# Recognition of a hemerythrin-like domain by a three-helix minibinder

The target is the hemerythrin-like metal-binding domain from Tepidiphilus, bound by a minibinder of 65 residues.

Target sequence: MNSPAMDPRPEPAFQLQWREALSVHNDAIDRDHRWLIELVDRIQSLILRRASLAQLTVALDELARYTEEHFTREEAIQRAAGYPHLGEHHRAHETLKRQLQDLTGRILAQPVDRTTLDALDDDTRRDLLSLLRSWLIDHIIKEDLQLRPWLERFPRDWNPADAPSRPPEKTHQTATPG

Starting binder sequence: QRFDFRRGRLTEDEFFELADFFMGNDRLFDEFLDFMVDLARRGRDDFDELADDLYDFVQDFLEEQ

Predicted complex (target, then binder):
Amino acid sequence: MNSPAMDPRPEPAFQLQWREALSVHNDAIDRDHRWLIELVDRIQSLILRRASLAQLTVALDELARYTEEHFTREEAIQRAAGYPHLGEHHRAHETLKRQLQDLTGRILAQPVDRTTLDALDDDTRRDLLSLLRSWLIDHIIKEDLQLRPWLERFPRDWNPADAPSRPPEKTHQTATPG
Amino acid sequence: QRFDFRRGRLTEDEFFELADFFMGNDRLFDEFLDFMVDLARRGRDDFDELADDLYDFVQDFLEEQ
């Protein structure tokens, strides 16, 4: 008898693994994207194994906080690099944040005396999985790979938020040939 | 059939399905990502032709098999 026949439900989860082709040539953004890929994978796992609503809520709160921090860092980098589509990119970020806030609110409105994701209605679960996919595919691939040609003008470790507390280097511009 | 987007602008759902398709093959996925970066180097004014370029990209892959 074959036990796998008792698992007929197709898994809608996708597997995005970090690879160098995803790099936007900026260590701070790439680090954020690697963490977001891992976090999204963790949330998908919670949904698919029907973990507790409390576990899902904690993970979604982490995603929401990290998303805000990531978009803030990314937009600061875009602005400092002179990325011409910053306004359009900001609007895309606001859309993803709003969608996440709406879904998190729907999840938090679930009855408190329910302790499993089985109480989460099918529409909310489907919308959440779709949003996680949009986070990875629309944000990282469709929108952020466009940054790479602009960020290649800087060292990979360039980050305007890391401006040193000391004047670092301007005296080198006056070096005499020698 | 499932990539019937020639002659038109690529919808969000169609792009999503293409990316999902490419993620199933590591070599194809890397080539797709490189293709997206190449489009970015040419600017956003090529986006209306993205569907045709992606269709050709997929057809070239299928012919190599």

The structures here are computed, not measured, and so is each effect on binding, which was judged from how a structure prediction model rated the interface.

## The middle of helix 2

The first design carried a single mutation in the binder's helix 2, L33F. In the presence of L33F, predicted binding to the target appeared greatly diminished, and the template stayed as it was. In the template, L33 packed against R19, A21, L22, I141 and L145 of the target. The model could not place the F33 variant with confidence, so its contacts cannot be read. Phenylalanine is bulkier than leucine and may have been too large for a site so closely surrounded.

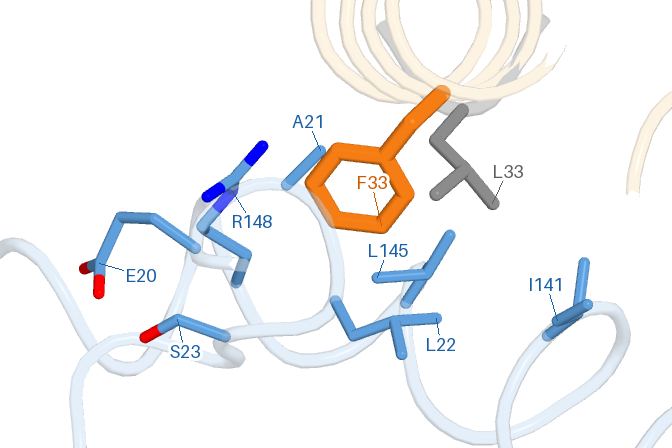
L33F laid onto the template's pose, near target residues A21, L22, I141 and L145; the old side chain is gray, the new one orange and the target blue. In every panel, a dashed line is a polar contact in that particular model; a bond that most other predictions lack is treated as absent in the text.

The next design combined F15V in helix 1 with F29W and L33A in helix 2. What was predicted to happen to binding with these three was that it went down sharply; the template was kept. F15 had rested on the target's I141 and K142, F29 on L16, R19 and I141, and L33 on its five neighbors. No trustworthy placement emerged for the variant. Two of the changes, F15V and L33A, removed nonpolar bulk, which may have thinned the packing, but the three effects cannot be separated.

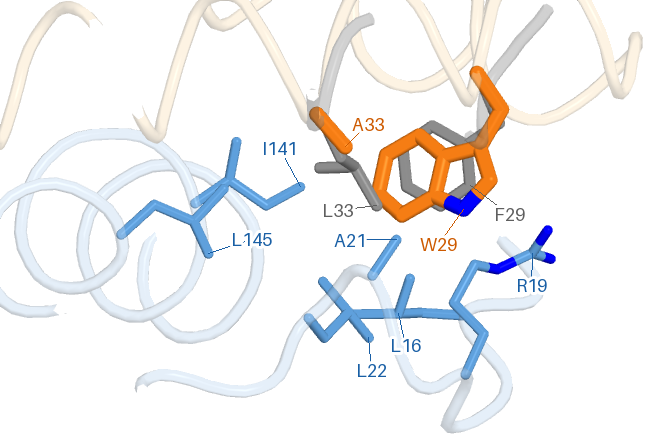
F29W and L33A laid onto the template's pose, near target residues L16, R19, L22, I141 and L145.

The same faces of helices 1 and 2 were changed again by F15Y, F29M and M36S. This trio was worth a look, because it was predicted to impair binding to the target, though less severely than the two designs before it. The template did not change. Here the contacts could be read. Y15 no longer held I141 and K142, M29 kept only R19, and the unchanged L33 lost L145. Position 36 made only slight contact before and after, first with K142 and L145, then with I141 and L145. The shrunken nonpolar contact is a plausible reason, shared among the three mutations.

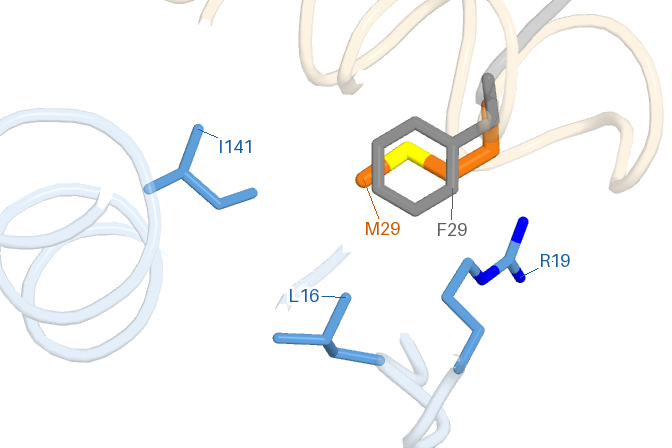
F29M near target residues L16, R19 and I141.

## The far end of helix 2

Further along helix 2, a design brought together F32Q, V37P and R41F. Provided these were present, the binder's hold on the target was predicted to loosen greatly, so the template stood. F32 had only grazed the target's I141. V37 had packed on L145 and R148, while R41 had lain against P149 and formed a salt bridge with E152. The variant's position was too uncertain to show what replaced them. Proline fits poorly within a helix, and phenylalanine cannot pair with E152; either could have contributed, but neither was tested alone.

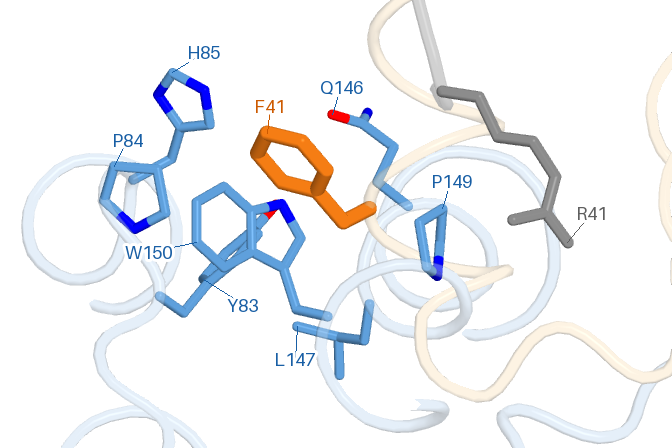
R41F laid onto the template's pose, near target residues H85, Q146, P149 and W150.

A19V in helix 1 was then joined with D30W and V37S in helix 2. Computed for this set was much weaker binding to the target, and the template was retained. A19 had packed on I137, D30 had formed a salt bridge with R19, and V37 had covered L145 and R148. The model gave no dependable arrangement for the variant. Tryptophan carries no charge with which to answer R19, a possible cause, but one that cannot be singled out from the group.

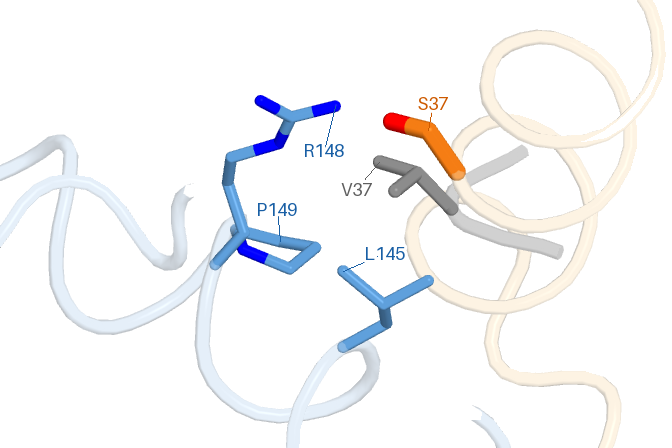
V37S laid onto the template's pose, near target residues L145, R148 and P149.

Another design returned to helix 2 with L33Y alone. If the binder underwent L33Y, its complex with the target was predicted to form far less readily, leaving the template in place. The leucine's contacts with R19, A21, L22, I141 and L145 were again at stake, and again the variant could not be positioned reliably. Tyrosine is larger than leucine, as phenylalanine is, so the result fits the inference that this site has little room for an aromatic ring.

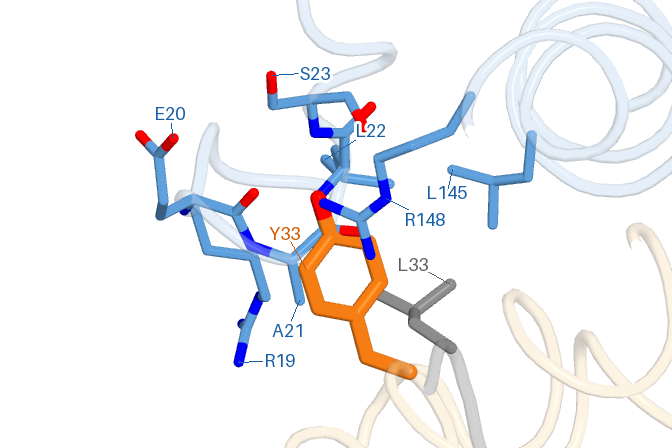
L33Y laid onto the template's pose, near target residues R19, A21, L22 and L145.

A design of four mutations followed: F16W in helix 1, D30Y and V37I in helix 2, and R44M in the loop after it. In the presence of all four, predicted binding to the target appeared greatly diminished, and the template remained. F16 had packed on R133 and I137, D30 had paired with R19, and V37 had packed on L145 and R148, whereas R44 had no steady contact. The variant's own contacts were unresolved. Loss of the negative charge facing R19 is one candidate among several.

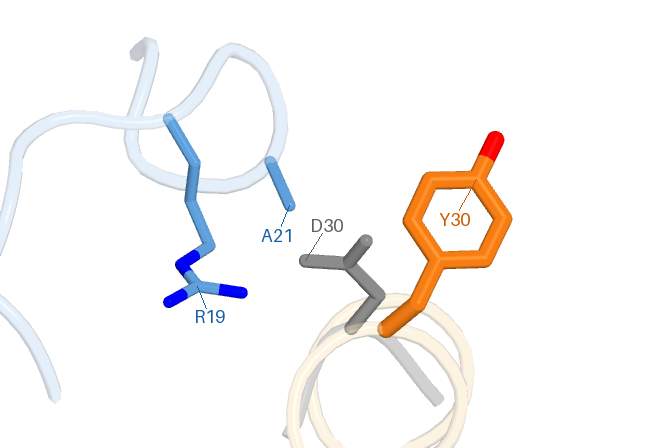
D30Y laid onto the template's pose, near target residues R19 and A21.

## The loop between helices 2 and 3

In the loop, one design replaced an acid with a base, D45R. What was predicted to happen to binding with D45R was that it went up, and this design became the new template. D45 had made no steady contact. R45 packed on the target's H85, E88 and Q146, formed a salt bridge with E143 and made a hydrogen bond to Q146 through its backbone. Elsewhere, the binder's D46 came close to E88, an unfavorable pairing of like charges, and E12 lost its salt bridge with K142. The likely gain was a positive charge set among target acids.

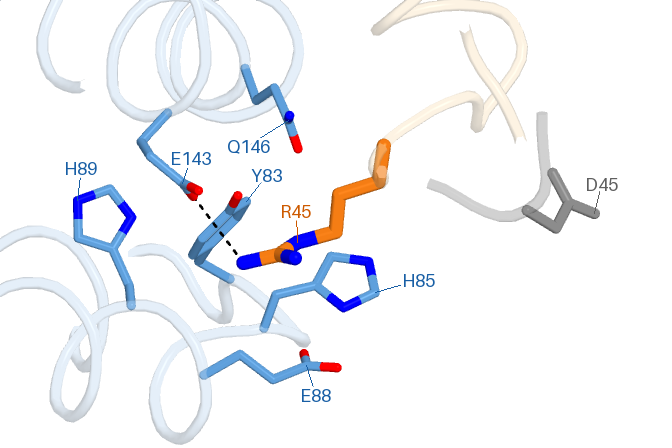
D45R, with the old binder laid onto the new pose, near target residues H85, E88, E143 and Q146.

## Helix 1 and its charged edge

Within helix 1, L18I exchanged one nonpolar side chain for another of equal size. It was worth a look, because it was not predicted to move binding to the target appreciably; the template was left unchanged. Neither L18 nor I18 made steady contact with the target, which probably explains the small effect.

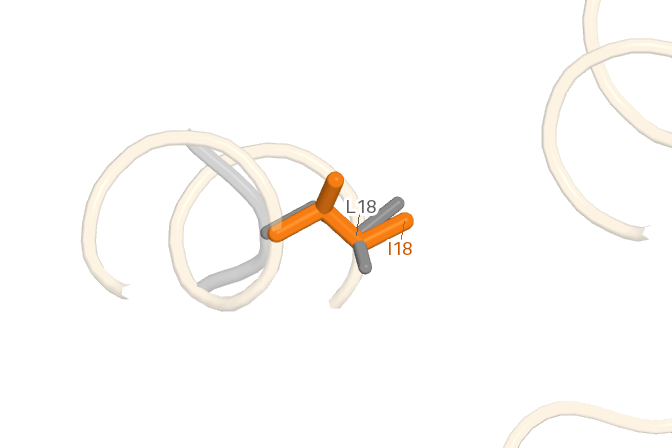
L18I, with no target residue close enough to be drawn.

Near the start of the same helix, E12D shortened an acidic side chain. Provided E12D was present, the binder's hold on the target was predicted to loosen, and the template was kept. E12 had sat close to D138, with like charges facing each other. D12 stayed near D138 but also gained a salt bridge with K142, and M23 gained packing on F14, so the local changes do not explain the loss. Farther off, R45 lost its salt bridge with E143 and its backbone hydrogen bond to Q146, while D46 moved away from E88. The weakened hold of R45 may have outweighed the gains.

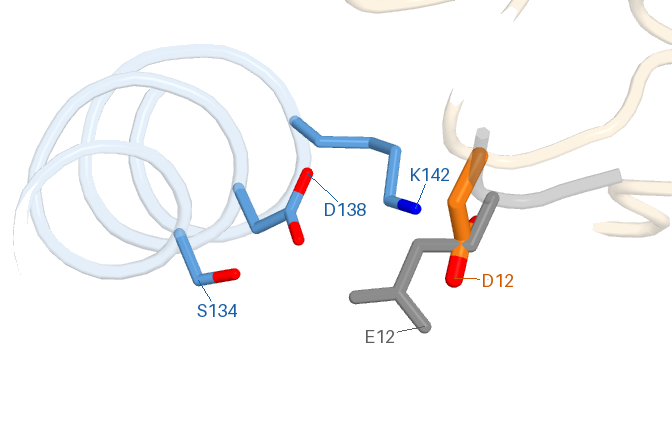
E12D near target residues S134, D138 and K142.

A broader design combined F16I and D20E in helix 1, D46H in the loop and E63A in helix 3. Computed for this group was tighter binding to the target, and all four mutations passed into the new template. I16 kept S134 and I137 but gave up R133. E20 kept the salt bridge that D20 had made with R133 and added packing on R133 and I137. H46 formed a hydrogen bond to E88, where D46 had set like charges close together. Position 63 had no steady contact before or after. M23 gained F14, and R45 exchanged its salt bridge with E143 for a backbone hydrogen bond to K142. Relief of the repulsion at E88 may have helped, but the credit belongs to the group.

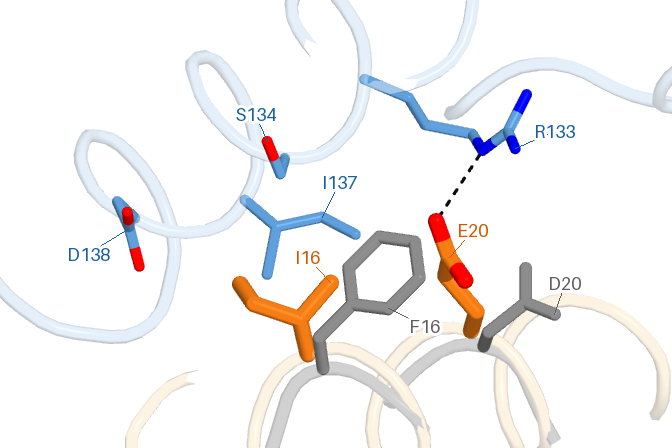
F16I and D20E near target residues R133, S134, I137 and D138.

E12D was then placed in this new template. If the binder underwent E12D, its complex with the target was predicted to form less readily, and the template again stood. D12 formed a salt bridge with K142 and was no longer close to D138, which locally looks favorable. Yet R45 lost its backbone hydrogen bond to K142 and its packing on Q146. In both templates, then, E12D coincided with losses at R45, a possible though indirect explanation.

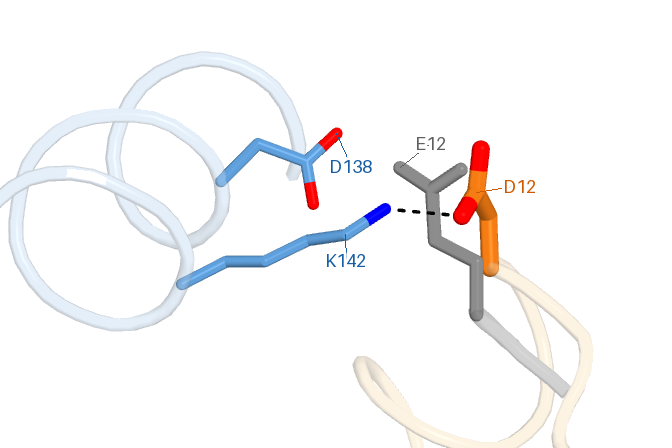
E12D near target residues D138 and K142.

## Helix 2 facing R19 and R148

D30Y, seen earlier in a group, was now made alone in helix 2. In the presence of D30Y, predicted binding to the target appeared greatly diminished, and the template was unchanged. D30 had formed a salt bridge with R19; the model found no reliable placement with Y30. Tyrosine is bulkier and normally uncharged, so it could not replace that salt bridge.

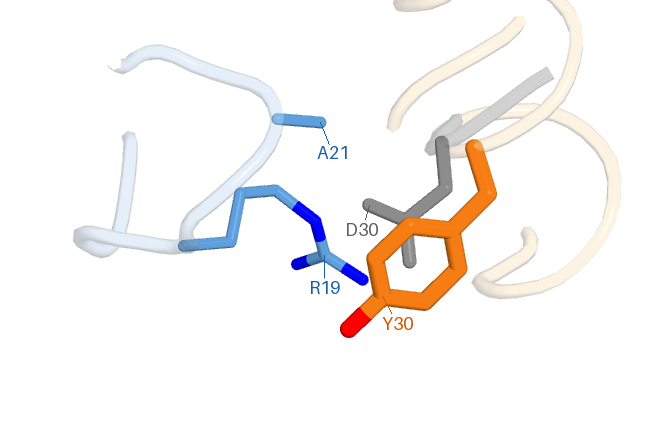
D30Y laid onto the template's pose, near target residues R19 and A21.

The following design carried L28A and D34E in helix 2 and F61Y in helix 3. What was predicted to happen to binding with these mutations was that it went up, and the three were carried forward in a new template. Positions 28 and 61 had no steady contact with the target before or after. D34 had made only slight contact with A21, whereas E34 formed a salt bridge with R148. In addition, D26 gained packing on R19, and V37 on P149. The longer acid may have reached R148 where the shorter one did not, though the three mutations were not separated.

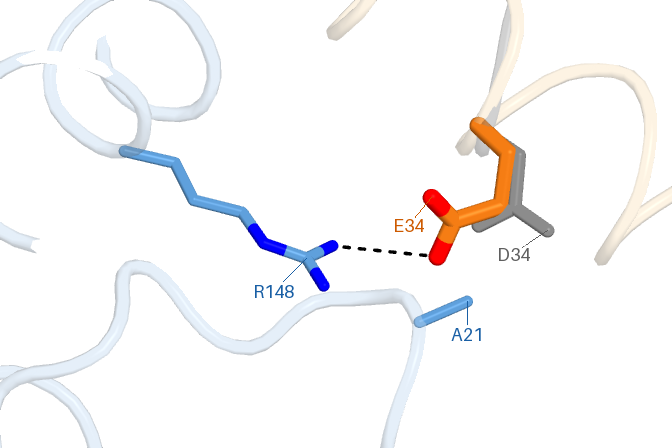
D34E near target residues A21 and R148.

## Helix 1, helix 2 and the loop together

One design spanned three regions with A19E, D30Y and R45H. This combination was worth a look, because it was predicted to impair binding to the target severely; the template was retained. The binder settled in a different pose. E19 gave up I137, came near the like-charged D138 and formed a salt bridge with K142. Y30 lost R19 and A21, packed on F14, Q15 and L16, and made hydrogen bonds to the backbone of F14 and to the target's Q44. H45 packed only on L145, whereas R45 had packed on H85 and Q146, paired with E88 and made hydrogen bonds to K142 and Q146. The new contacts did not make up for the old, perhaps because two charged partnerships, with R19 and E88, were lost.

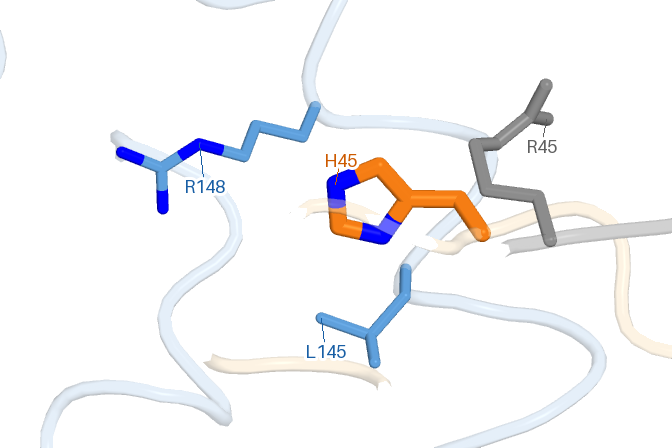
R45H, with the old binder laid onto the new pose, near target residues L145 and R148.

Another combination joined F15Q and E20S in helix 1 with R45M in the loop and F47Y in helix 3. Provided all four were present, the binder's hold on the target was predicted to loosen greatly, and the template did not change. F15 had packed on I141 and K142, E20 had paired with R133, R45 had held E88 and its neighbors, and F47 had packed on K142. The variant's placement was too doubtful to read. Two charged side chains became neutral, which may have cost the salt bridges to R133 and E88, but no single mutation can be blamed.

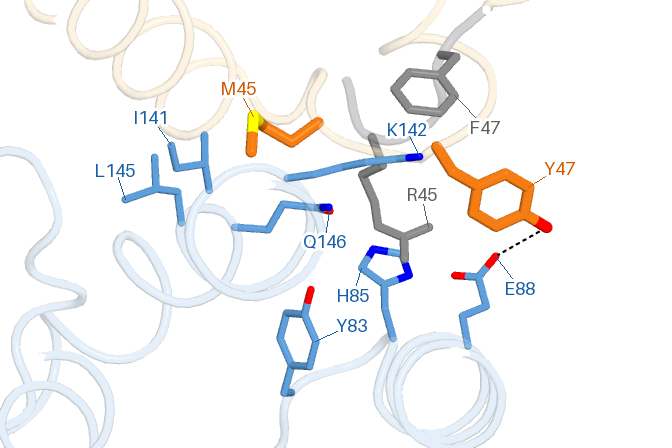
R45M and F47Y near target residues H85, E88, K142 and Q146.

## What this target wants from a binder

The overall best was the design that introduced L28A, D34E and F61Y, building on D45R and on the group F16I, D20E, D46H and E63A. Its predicted binding was far better than that of the starting binder, with a confidently modelled interface.

Final binder sequence: QRFDFRRGRLTEDEFIELAEFFMGNDRAFDEFLEFMVDLARRGRRHFDELADDLYDFVQDYLAEQ

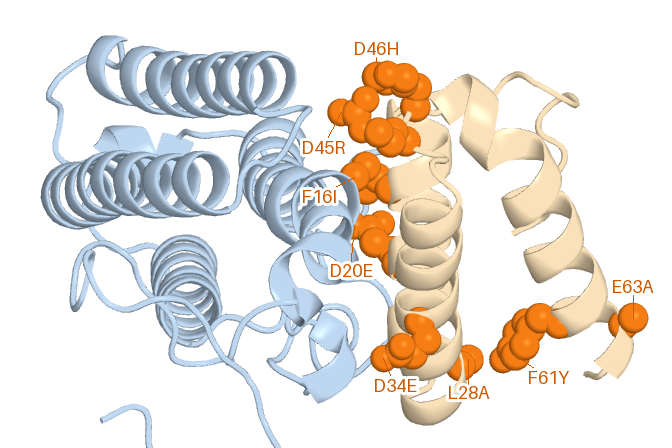
The whole final complex, with the target pale blue, the binder pale orange and the side chains that differ from the start shown as orange spheres.

The predictions favor a nonpolar center ringed by matched charges. At binder position 33, leucine suits the site formed by R19, A21, L22, I141 and L145; phenylalanine and tyrosine each failed there alone, and alanine failed within a group. F15, F29 and V37 supply further nonpolar contact, and every replacement tried at them came in a group predicted to bind worse, so their individual weight remains uncertain.

Around that center, the target's arginines call for acids. D30 opposite R19 is the best supported, since D30Y alone was predicted to be very harmful. E20 facing R133 and E34 facing R148 appeared in improved groups, a more tentative recommendation. In the loop, arginine at position 45 is favored over aspartate beside the acidic E88 and E143, and histidine at position 46 may suit E88 better than another acid. Glutamate is preferred to aspartate at position 12, for reasons the local contacts leave unclear.

What to avoid, on these predictions, is an aromatic ring at position 33, the loss of the acid at position 30, and an acid at position 45. Position 18, which lies away from the target, tolerates a conservative exchange.